Scientist: The target is bacterial acetone carboxylase subunit gamma: MNIPGEDRTQCDVCSSLSESEYGYSKYGWPDHDVDLPDAAGSLVMVKDLKPLSERKLQLWRCPGCGAWFLYTTDYEYLTNGTEDEQFLTRLSEEEAAEYLNRPEAP

The starting nanobody, numbered sequentially rather than by an antibody scheme, is: QVQLVESGGGLVQAEGSLRLSCLVSGDFLRRNPMGWYRQAPGKQREFVARISSKGSTVYADSVRGRFTISKDNSKKTLYLQMGSLQPEDTAVYYCRLPSPRKYWGQGTQVTVSS

Predicted structure:
């Protein structure tokens, strides 16, 4: 088993994911959406740090190599359409451990 | 922590032009999409223009054909060229880097007199 995050070129699931990935959508302008890479859909949520929040904070893990990712979302109300953003950030083992040890917020 | 510095605002007569600049710290301009937004007094913030990391652009309908977003990665600067300015373009203009911790630039005031 490879050490997570050390040689991502060997992982069939998450090797196409960079250190940070960004998704974007804007109400009323669907042709300008930017999706997260498809590989993000293969990651598994391990912990939902803000389960009741409309701004998500979640710890995700690659089922292939065990790499950790932080998934966050945000939004902004604008007069010409709400923007919604997604962020996917690769974490070190140390960073992931810090999130694993956090109590879940209501 | 990213830093964004807007400049180039000021008072201009209707039909005039201005160019706004946003100096972006580090390598963030090259790697990220960037955008311009504006907020007139008493109103919610409004999207103006967005440029992808690869250079493709999107504009709000209210500014299409009059404003041009661009960037120069070597100068680490995002631009908004504003032409045919009208009084309704009066606002504080912000550049934005999308990040997990929202970053707004400090803003620069544009005032268009009739």
């Amino acid at each position: 088993m490879n050490i997570p995050g050390e040689d991502r070129t060997q992982c069939d699931v998450c090797s196409s994911l960079s250190e940070s990935e960004y998704g974007y959508s804007k109400y009323g302008w669907p042709d300008h959406d930017v999706d997260l890479p498809d590989a993000a859909g293969s990651l598994v949520m391990v912990k939902d740090l803000k389960p009741l929040s409309e701004r998500k904070l979640q710890l995700w893990r690659c089922p292939g190599c065990g790499a950790w990712f932080l998934y966050t979302t945000d939004y902004e109300y604008l007069t010409n359409g709400t923007e919604d953003e997604q962020f996917l950030t690769r974490l070190s083992e140390e960073e992931a451990a810090e999130y694993l040890n956090r109590p879940e917020a209501p | 922590q990213v830093q964004l510095v807007e400049s180039g605002g000021g008072l201009v007569q209707a039909e005039g032009s201005l160019r706004l600049s946003c100096l972006v710290s580090g390598d963030f301009l090259r790697r990220n999409p960037m955008g311009w937004y504006r907020q007139a007094p008493g109103k919610q913030r409004e999207f103006v223009a967005r440029i992808s990391s690869k250079g493709s652009t999107v504009y709000a309908d209210s500014v299409r054909g009059r404003f041009t977003i661009s960037k120069d990665n070597s100068k680490k600067t995002l631009y908004l060229q504003m032409g045919s300015l009208q009084p309704e373009d009066t606002a504080v203009y912000y550049c934005r880097l999308p990040s997990p911790r929202k970053y707004w630039g400090q803003g620069t005031q544009v005032t268009v007199s009739s």

Colleague: Every structure and outcome here comes from comparing computed models of the complex, not from measurement.

Scientist: Assume the binder mutations arginine 50 to threonine and serine 99 to glycine are introduced. Is binding predicted to drop?

Colleague: Yes, it's predicted to drop sharply. Arg50 in CDR2 originally rests against target Tyr24, while Ser99 in CDR3 only grazes target Phe87. The variant has no reliable pose. Losing the long arginine may matter, but neither mutation is isolated. The starting sequence remains the working design.

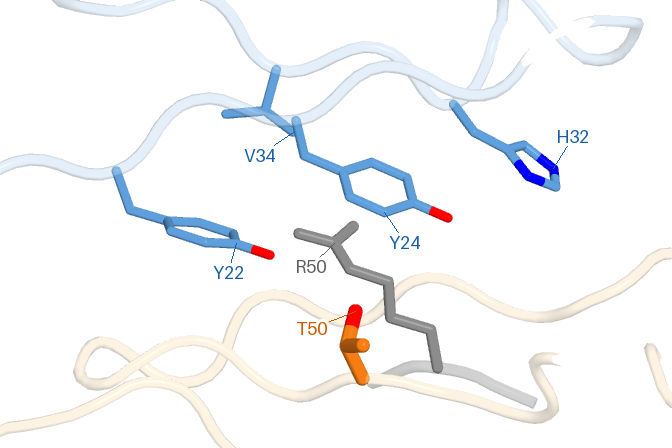
Binder arginine 50 to threonine, with the old side chain gray, the new one orange, and target Tyr22, Tyr24, His32 and Val34 blue. The close-ups each come from a single predicted structure, whose polar contacts are dashed; the text goes by what most predictions agree on, which may be fewer bonds.

Scientist: True or false: serine 99 to histidine with lysine 102 to arginine would cost the binder some binding.

Colleague: False; it gains predicted binding, and both CDR3 mutations enter the working design. His99 still just brushes target Phe87. Arg102 keeps lysine's salt bridge to target Glu76 and hydrogen bond to the Tyr75 backbone, and adds a bridge to Asp74. Its broad charged group may suit the paired acids, despite the target's positive Arg55 nearby.

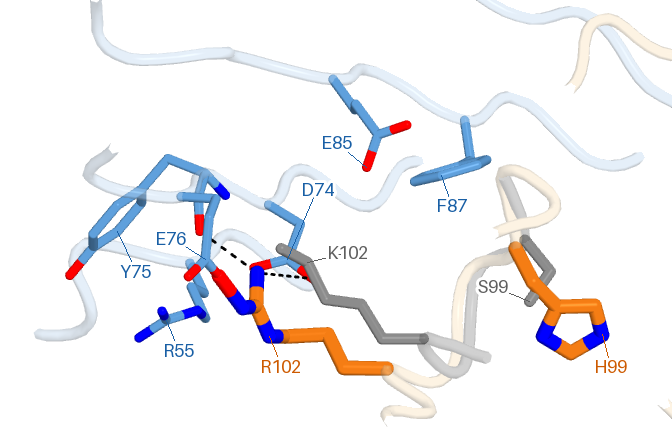
Binder lysine 102 to arginine and serine 99 to histidine, with target Arg55, Asp74, Glu76 and Phe87.

Scientist: Would proline 98 to phenylalanine, with arginine 102 back to lysine, help or hurt the interaction?

Colleague: Hurt, badly, in the prediction. The trial replaces a CDR3 proline nestled against target Tyr22 and Phe87, along with the arginine bridging two acids. No dependable pose emerges, so the new contacts are unknown.

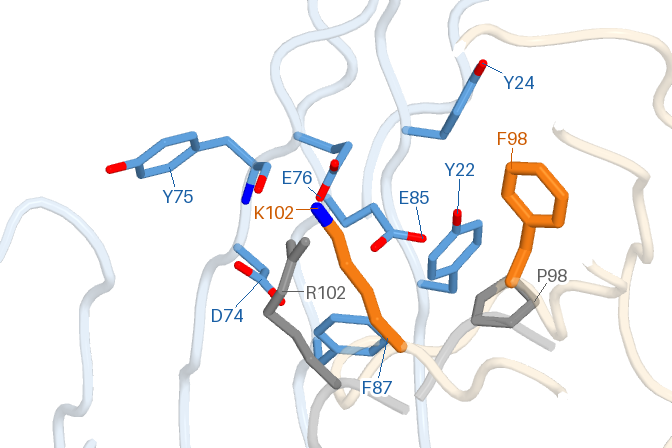
Binder arginine 102 to lysine and proline 98 to phenylalanine, overlaid on the earlier pose, with target Tyr22, Asp74, Glu76 and Phe87.

Scientist: Suppose we take serine 53 to arginine and valine 58 to asparagine. Does predicted binding fall?

Colleague: No, it's predicted to rise, and both CDR2 mutations are kept. Neither residue at 53 makes a steady contact. Val58 touches target Trp29 and His32, but Asn58 touches only His32. Binder Phe47 switches from target Trp29 to His32, and binder Arg102 loses its bond to the target backbone. These contacts don't readily explain the gain.

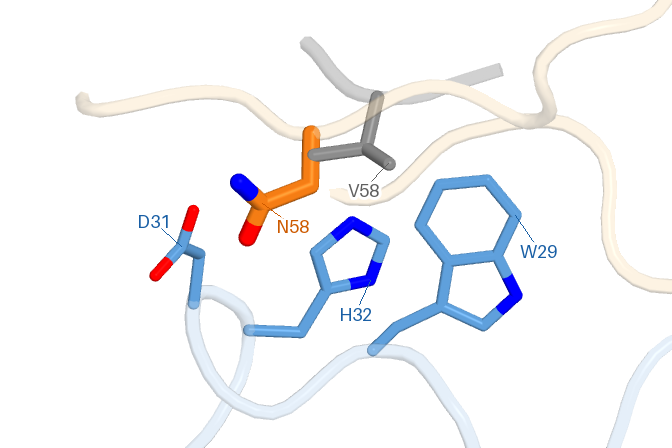
Binder valine 58 to asparagine, with target Trp29, Asp31 and His32.

Scientist: True or false: tyrosine 59 to arginine with proline 98 to arginine would weaken binding.

Colleague: True, predicted binding is lost. Position 59 in CDR2 skims target His32 either way. Arg98 gives up target Phe87 but hydrogen-bonds to Tyr22, touches Tyr24 and forms salt bridges with Glu83 and Glu85. Those additions may not repay the cost of confining a flexible, charged side chain.

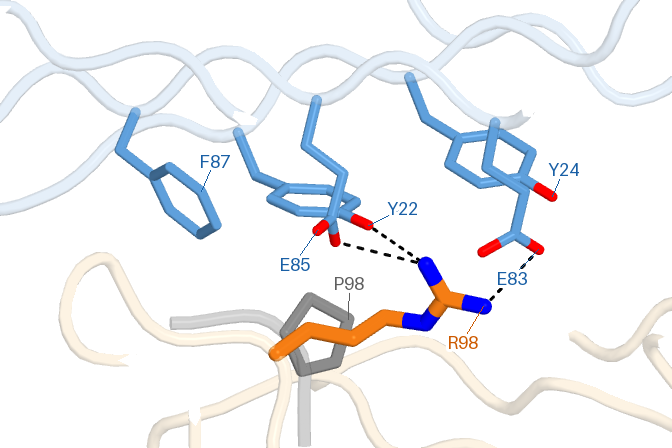
Binder proline 98 to arginine, with target Tyr22, Tyr24, Glu83, Glu85 and Phe87.

Scientist: Would arginine 31 to serine and asparagine 32 to aspartate help or hurt?

Colleague: They're predicted to hurt. In CDR1, Ser31 loses arginine's faint contact with target Glu19, while Asp32 gains a faint one with target Tyr22. Binder Arg102 adds salt bridges, so the contacts offer no clear cause. Making the loop more negative may be unfavorable against this acidic surface.

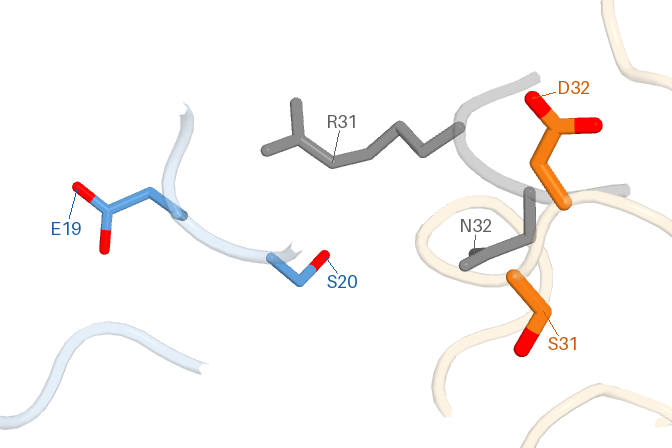
Binder asparagine 32 to aspartate and arginine 31 to serine, with target Glu19 and Ser20.

Scientist: Assume tyrosine 59 to phenylalanine and arginine 102 to tyrosine are introduced. Is binding expected to drop?

Colleague: Yes, a large drop is predicted, with no trustworthy pose. Binder Tyr59 hardly meets the target, whereas Arg102 pairs with target Asp74 and Glu76. Neutral tyrosine cannot supply those salt bridges, which makes 102 the likelier cause.

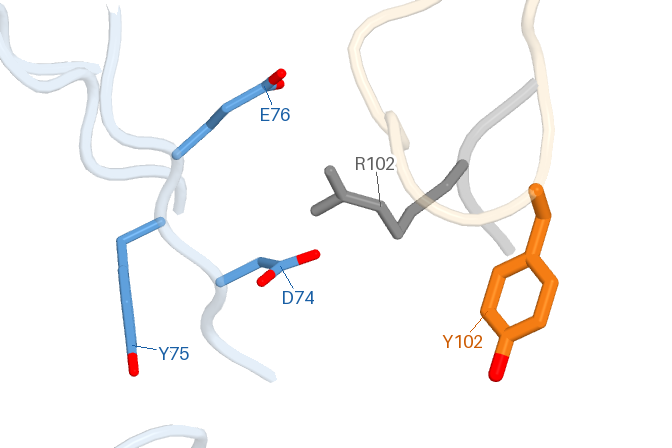
Binder arginine 102 to tyrosine, overlaid on the earlier pose, with target Asp74, Tyr75 and Glu76.

Scientist: True or false: arginine 50 to valine with proline 100 to phenylalanine would cost some binding.

Colleague: True, much of the predicted binding goes. In the working design, Arg50 lies against target Tyr24 and hydrogen-bonds to the target's His32 backbone, while Pro100 in CDR3 meets target Phe87. The variant can't be placed confidently. Valine's short reach or phenylalanine's bulk could be responsible.

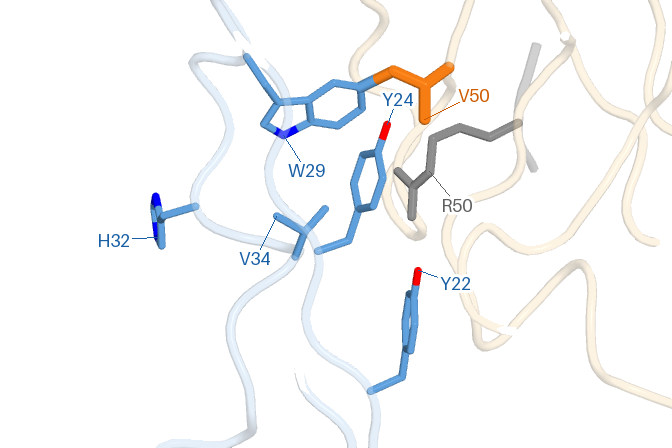
Binder arginine 50 to valine, with target Tyr22, Tyr24, Trp29 and His32.

Scientist: Would proline 33 to glycine and proline 100 to methionine help or hurt?

Colleague: Hurt greatly, by the prediction, leaving no reliable pose. Pro33 in CDR1 sits against target Tyr22, as binder Pro100 does against target Phe87. Proline fits well against aromatic rings and restricts the backbone, so these mutations may sacrifice both fit and loop shape.

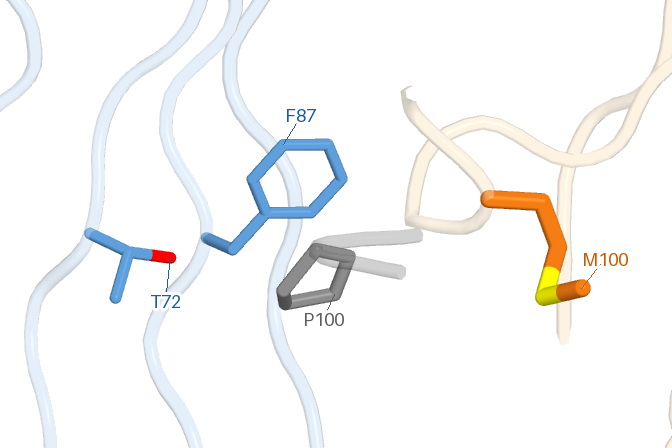
Binder proline 100 to methionine, overlaid on the earlier pose, with target Thr72 and Phe87.

Scientist: Suppose proline 100 to methionine comes with histidine 99 to leucine instead. Does predicted binding fall?

Colleague: Yes, it's predicted to fall steeply, and the pose is again uncertain. Binder His99 has only a glancing contact with target Phe87 to lose. Suspicion falls on replacing Pro100, which this trial shares with the previous two, though always with another mutation.

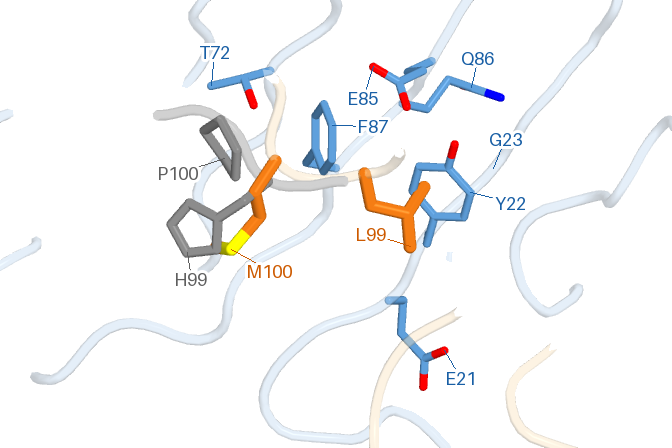
Binder proline 100 to methionine and histidine 99 to leucine, overlaid on the earlier pose, with target Tyr22, Thr72, Glu85 and Phe87.

Scientist: True or false: asparagine 58 to aspartate with proline 98 to phenylalanine would weaken binding.

Colleague: True, modelled binding weakens. Binder Asp58 adds a hydrogen bond to target His32, but Phe98 keeps only target Tyr22, losing Phe87. Binder Phe47 also trades target Lys26 and His32 for Trp29. The lost packing may outweigh the new bond and the salt bridges gained elsewhere.

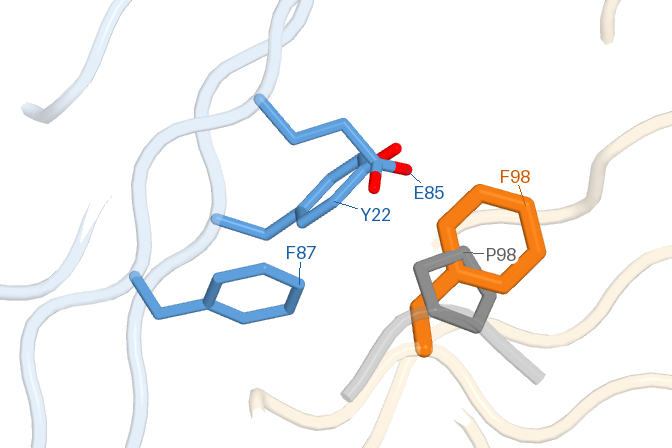
Binder proline 98 to phenylalanine, with target Tyr22, Glu85 and Phe87.

Scientist: Would asparagine 32 to tyrosine alongside asparagine 58 to aspartate help or hurt?

Colleague: The pair is expected to hurt. Binder Tyr32 reaches target Ser20, where asparagine has no steady partner, and Asp58 again hydrogen-bonds to target His32. However, framework Arg45 loses its salt bridge to target Glu76. Both Asp58 trials fare worse, hinting that negative charge is unwelcome there.

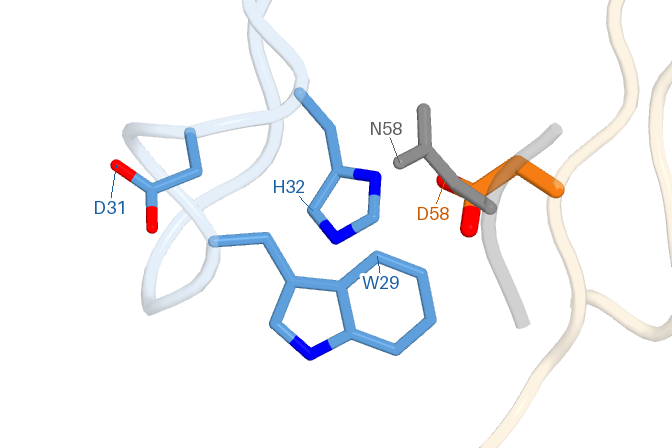
Binder asparagine 58 to aspartate, with target Trp29, Asp31 and His32.

Scientist: Assume asparagine 58 to histidine and proline 100 to valine are introduced. Is binding predicted to drop?

Colleague: Yes, it's predicted to drop a long way. Binder His58 preserves the contact with target His32, but Val100 lets go of target Phe87, and framework Arg45 no longer rests on target Leu78. Being hydrophobic seems insufficient to stand in for this proline.

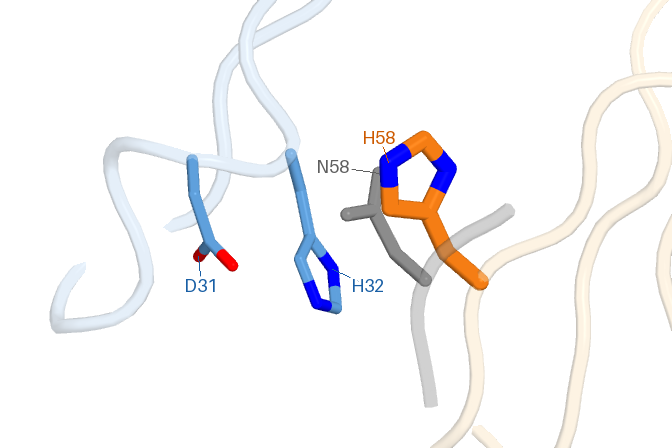
Binder asparagine 58 to histidine, with target Asp31 and His32.

Scientist: True or false: arginine 31 to tyrosine with arginine 53 to aspartate would cost some binding.

Colleague: True, and the predicted loss is large. Binder position 31 loses its light touch on target Glu19, and 53 still has no steady partner. The pose shifts, breaking binder Arg45's bridge to target Glu76 and Pro100's contact with target Phe87. Removing two positive charges and adding a negative one may act at a distance on this acidic target.

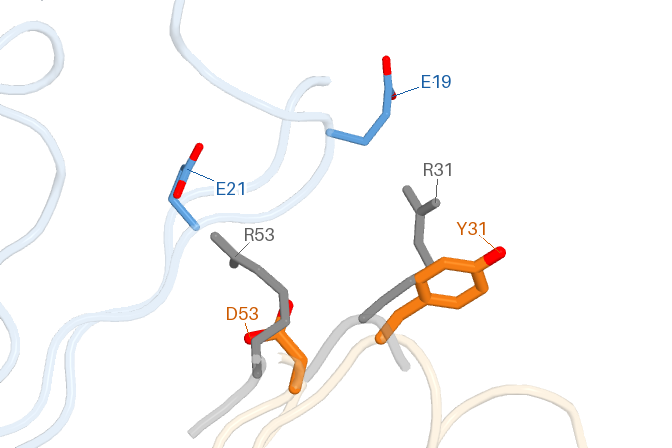
Binder arginine 31 to tyrosine and arginine 53 to aspartate, with target Glu19 and Glu21.

Scientist: Would tyrosine 59 to leucine and proline 100 to serine help or hurt?

Colleague: Hurt severely, as modelled. Binder Leu59 still grazes target His32, but Ser100 loses target Phe87, and binder Arg45 comes away from target Leu78. New contacts with target Trp29 and His32 apparently don't compensate. The same losses accompany valine at 100, again implicating the missing proline.

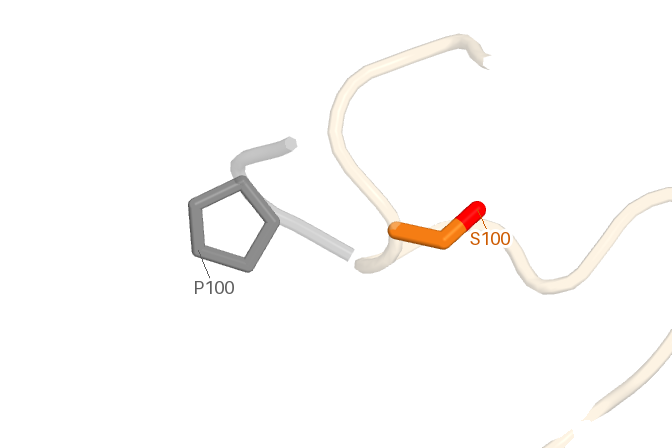
Binder proline 100 to serine, with the old binder overlaid on the new pose and no target residue close enough to draw.

Scientist: Suppose we take arginine 53 to leucine and asparagine 58 to threonine. Does predicted binding fall?

Colleague: Yes, it's predicted to fall. Binder Leu53, like arginine, has no steady contact, and Thr58 stays against target His32. Binder Phe47 moves from target His32 back to Trp29. That shift or the lost positive charge might contribute, but the contacts settle little.

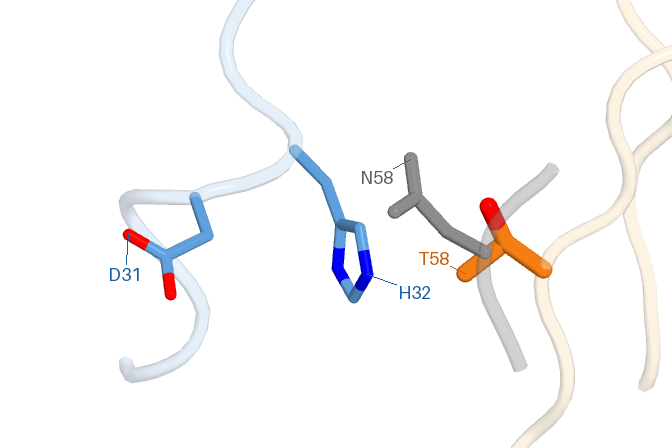
Binder asparagine 58 to threonine, with target Asp31 and His32.

Scientist: True or false: serine 56 to glycine with proline 98 to histidine would weaken binding.

Colleague: False; predicted binding improves, and both mutations join the working design. Position 56 in CDR2 has no steady contact before or after. Binder His98 gives up target Phe87 but stays against Tyr22 and hydrogen-bonds to Tyr22 and Glu85. Binder Arg50 gains a hydrogen bond to target Tyr24, and Arg96 a bridge to target Glu83, though Arg45 loses its bridge to target Glu76. A compact polar ring may fit better than arginine or phenylalanine, but the glycine could also contribute.

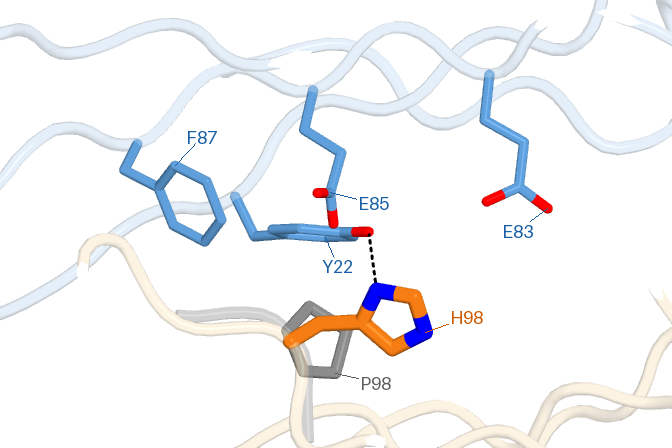
Binder proline 98 to histidine, with target Tyr22, Glu83, Glu85 and Phe87.

Scientist: Which design comes out best overall?

Colleague: The one carrying Arg53, Gly56, Asn58, His98, His99 and Arg102. It's predicted to bind far better than the start, with moderate confidence in its interface: QVQLVESGGGLVQAEGSLRLSCLVSGDFLRRNPMGWYRQAPGKQREFVARISRKGGTNYADSVRGRFTISKDNSKKTLYLQMGSLQPEDTAVYYCRLHHPRRYWGQGTQVTVSS

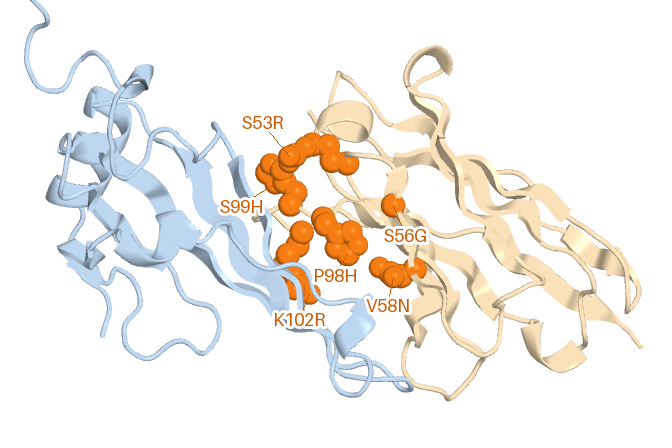
The final complex, with the target pale blue, the binder pale orange and side chains that differ from the start as orange spheres.

Scientist: So what does this target want from a binder?

Colleague: The predictions favor arginines at binder 96 and 102, the first facing target Glu83 and Glu85, the second Asp74 and Glu76. They also favor covering the target's aromatic rings, with binder Pro100 on Phe87, Arg50 on Tyr24, and Pro33 and a hydrogen-bonding His98 on Tyr22. A neutral asparagine at binder 58 appears to suit target His32.

The framework carries part of the modelled interface too: its Tyr37, Gln44, Arg45, Glu46 and Phe47 hold the target loop from Tyr77 to Asn80.

Because the mutations come in pairs, individual roles remain inferences. Still, the predictions argue against replacing binder Pro100, Arg50 or Arg102, making CDR1 or CDR2 more negative, or assuming that extra salt bridges guarantee a better design.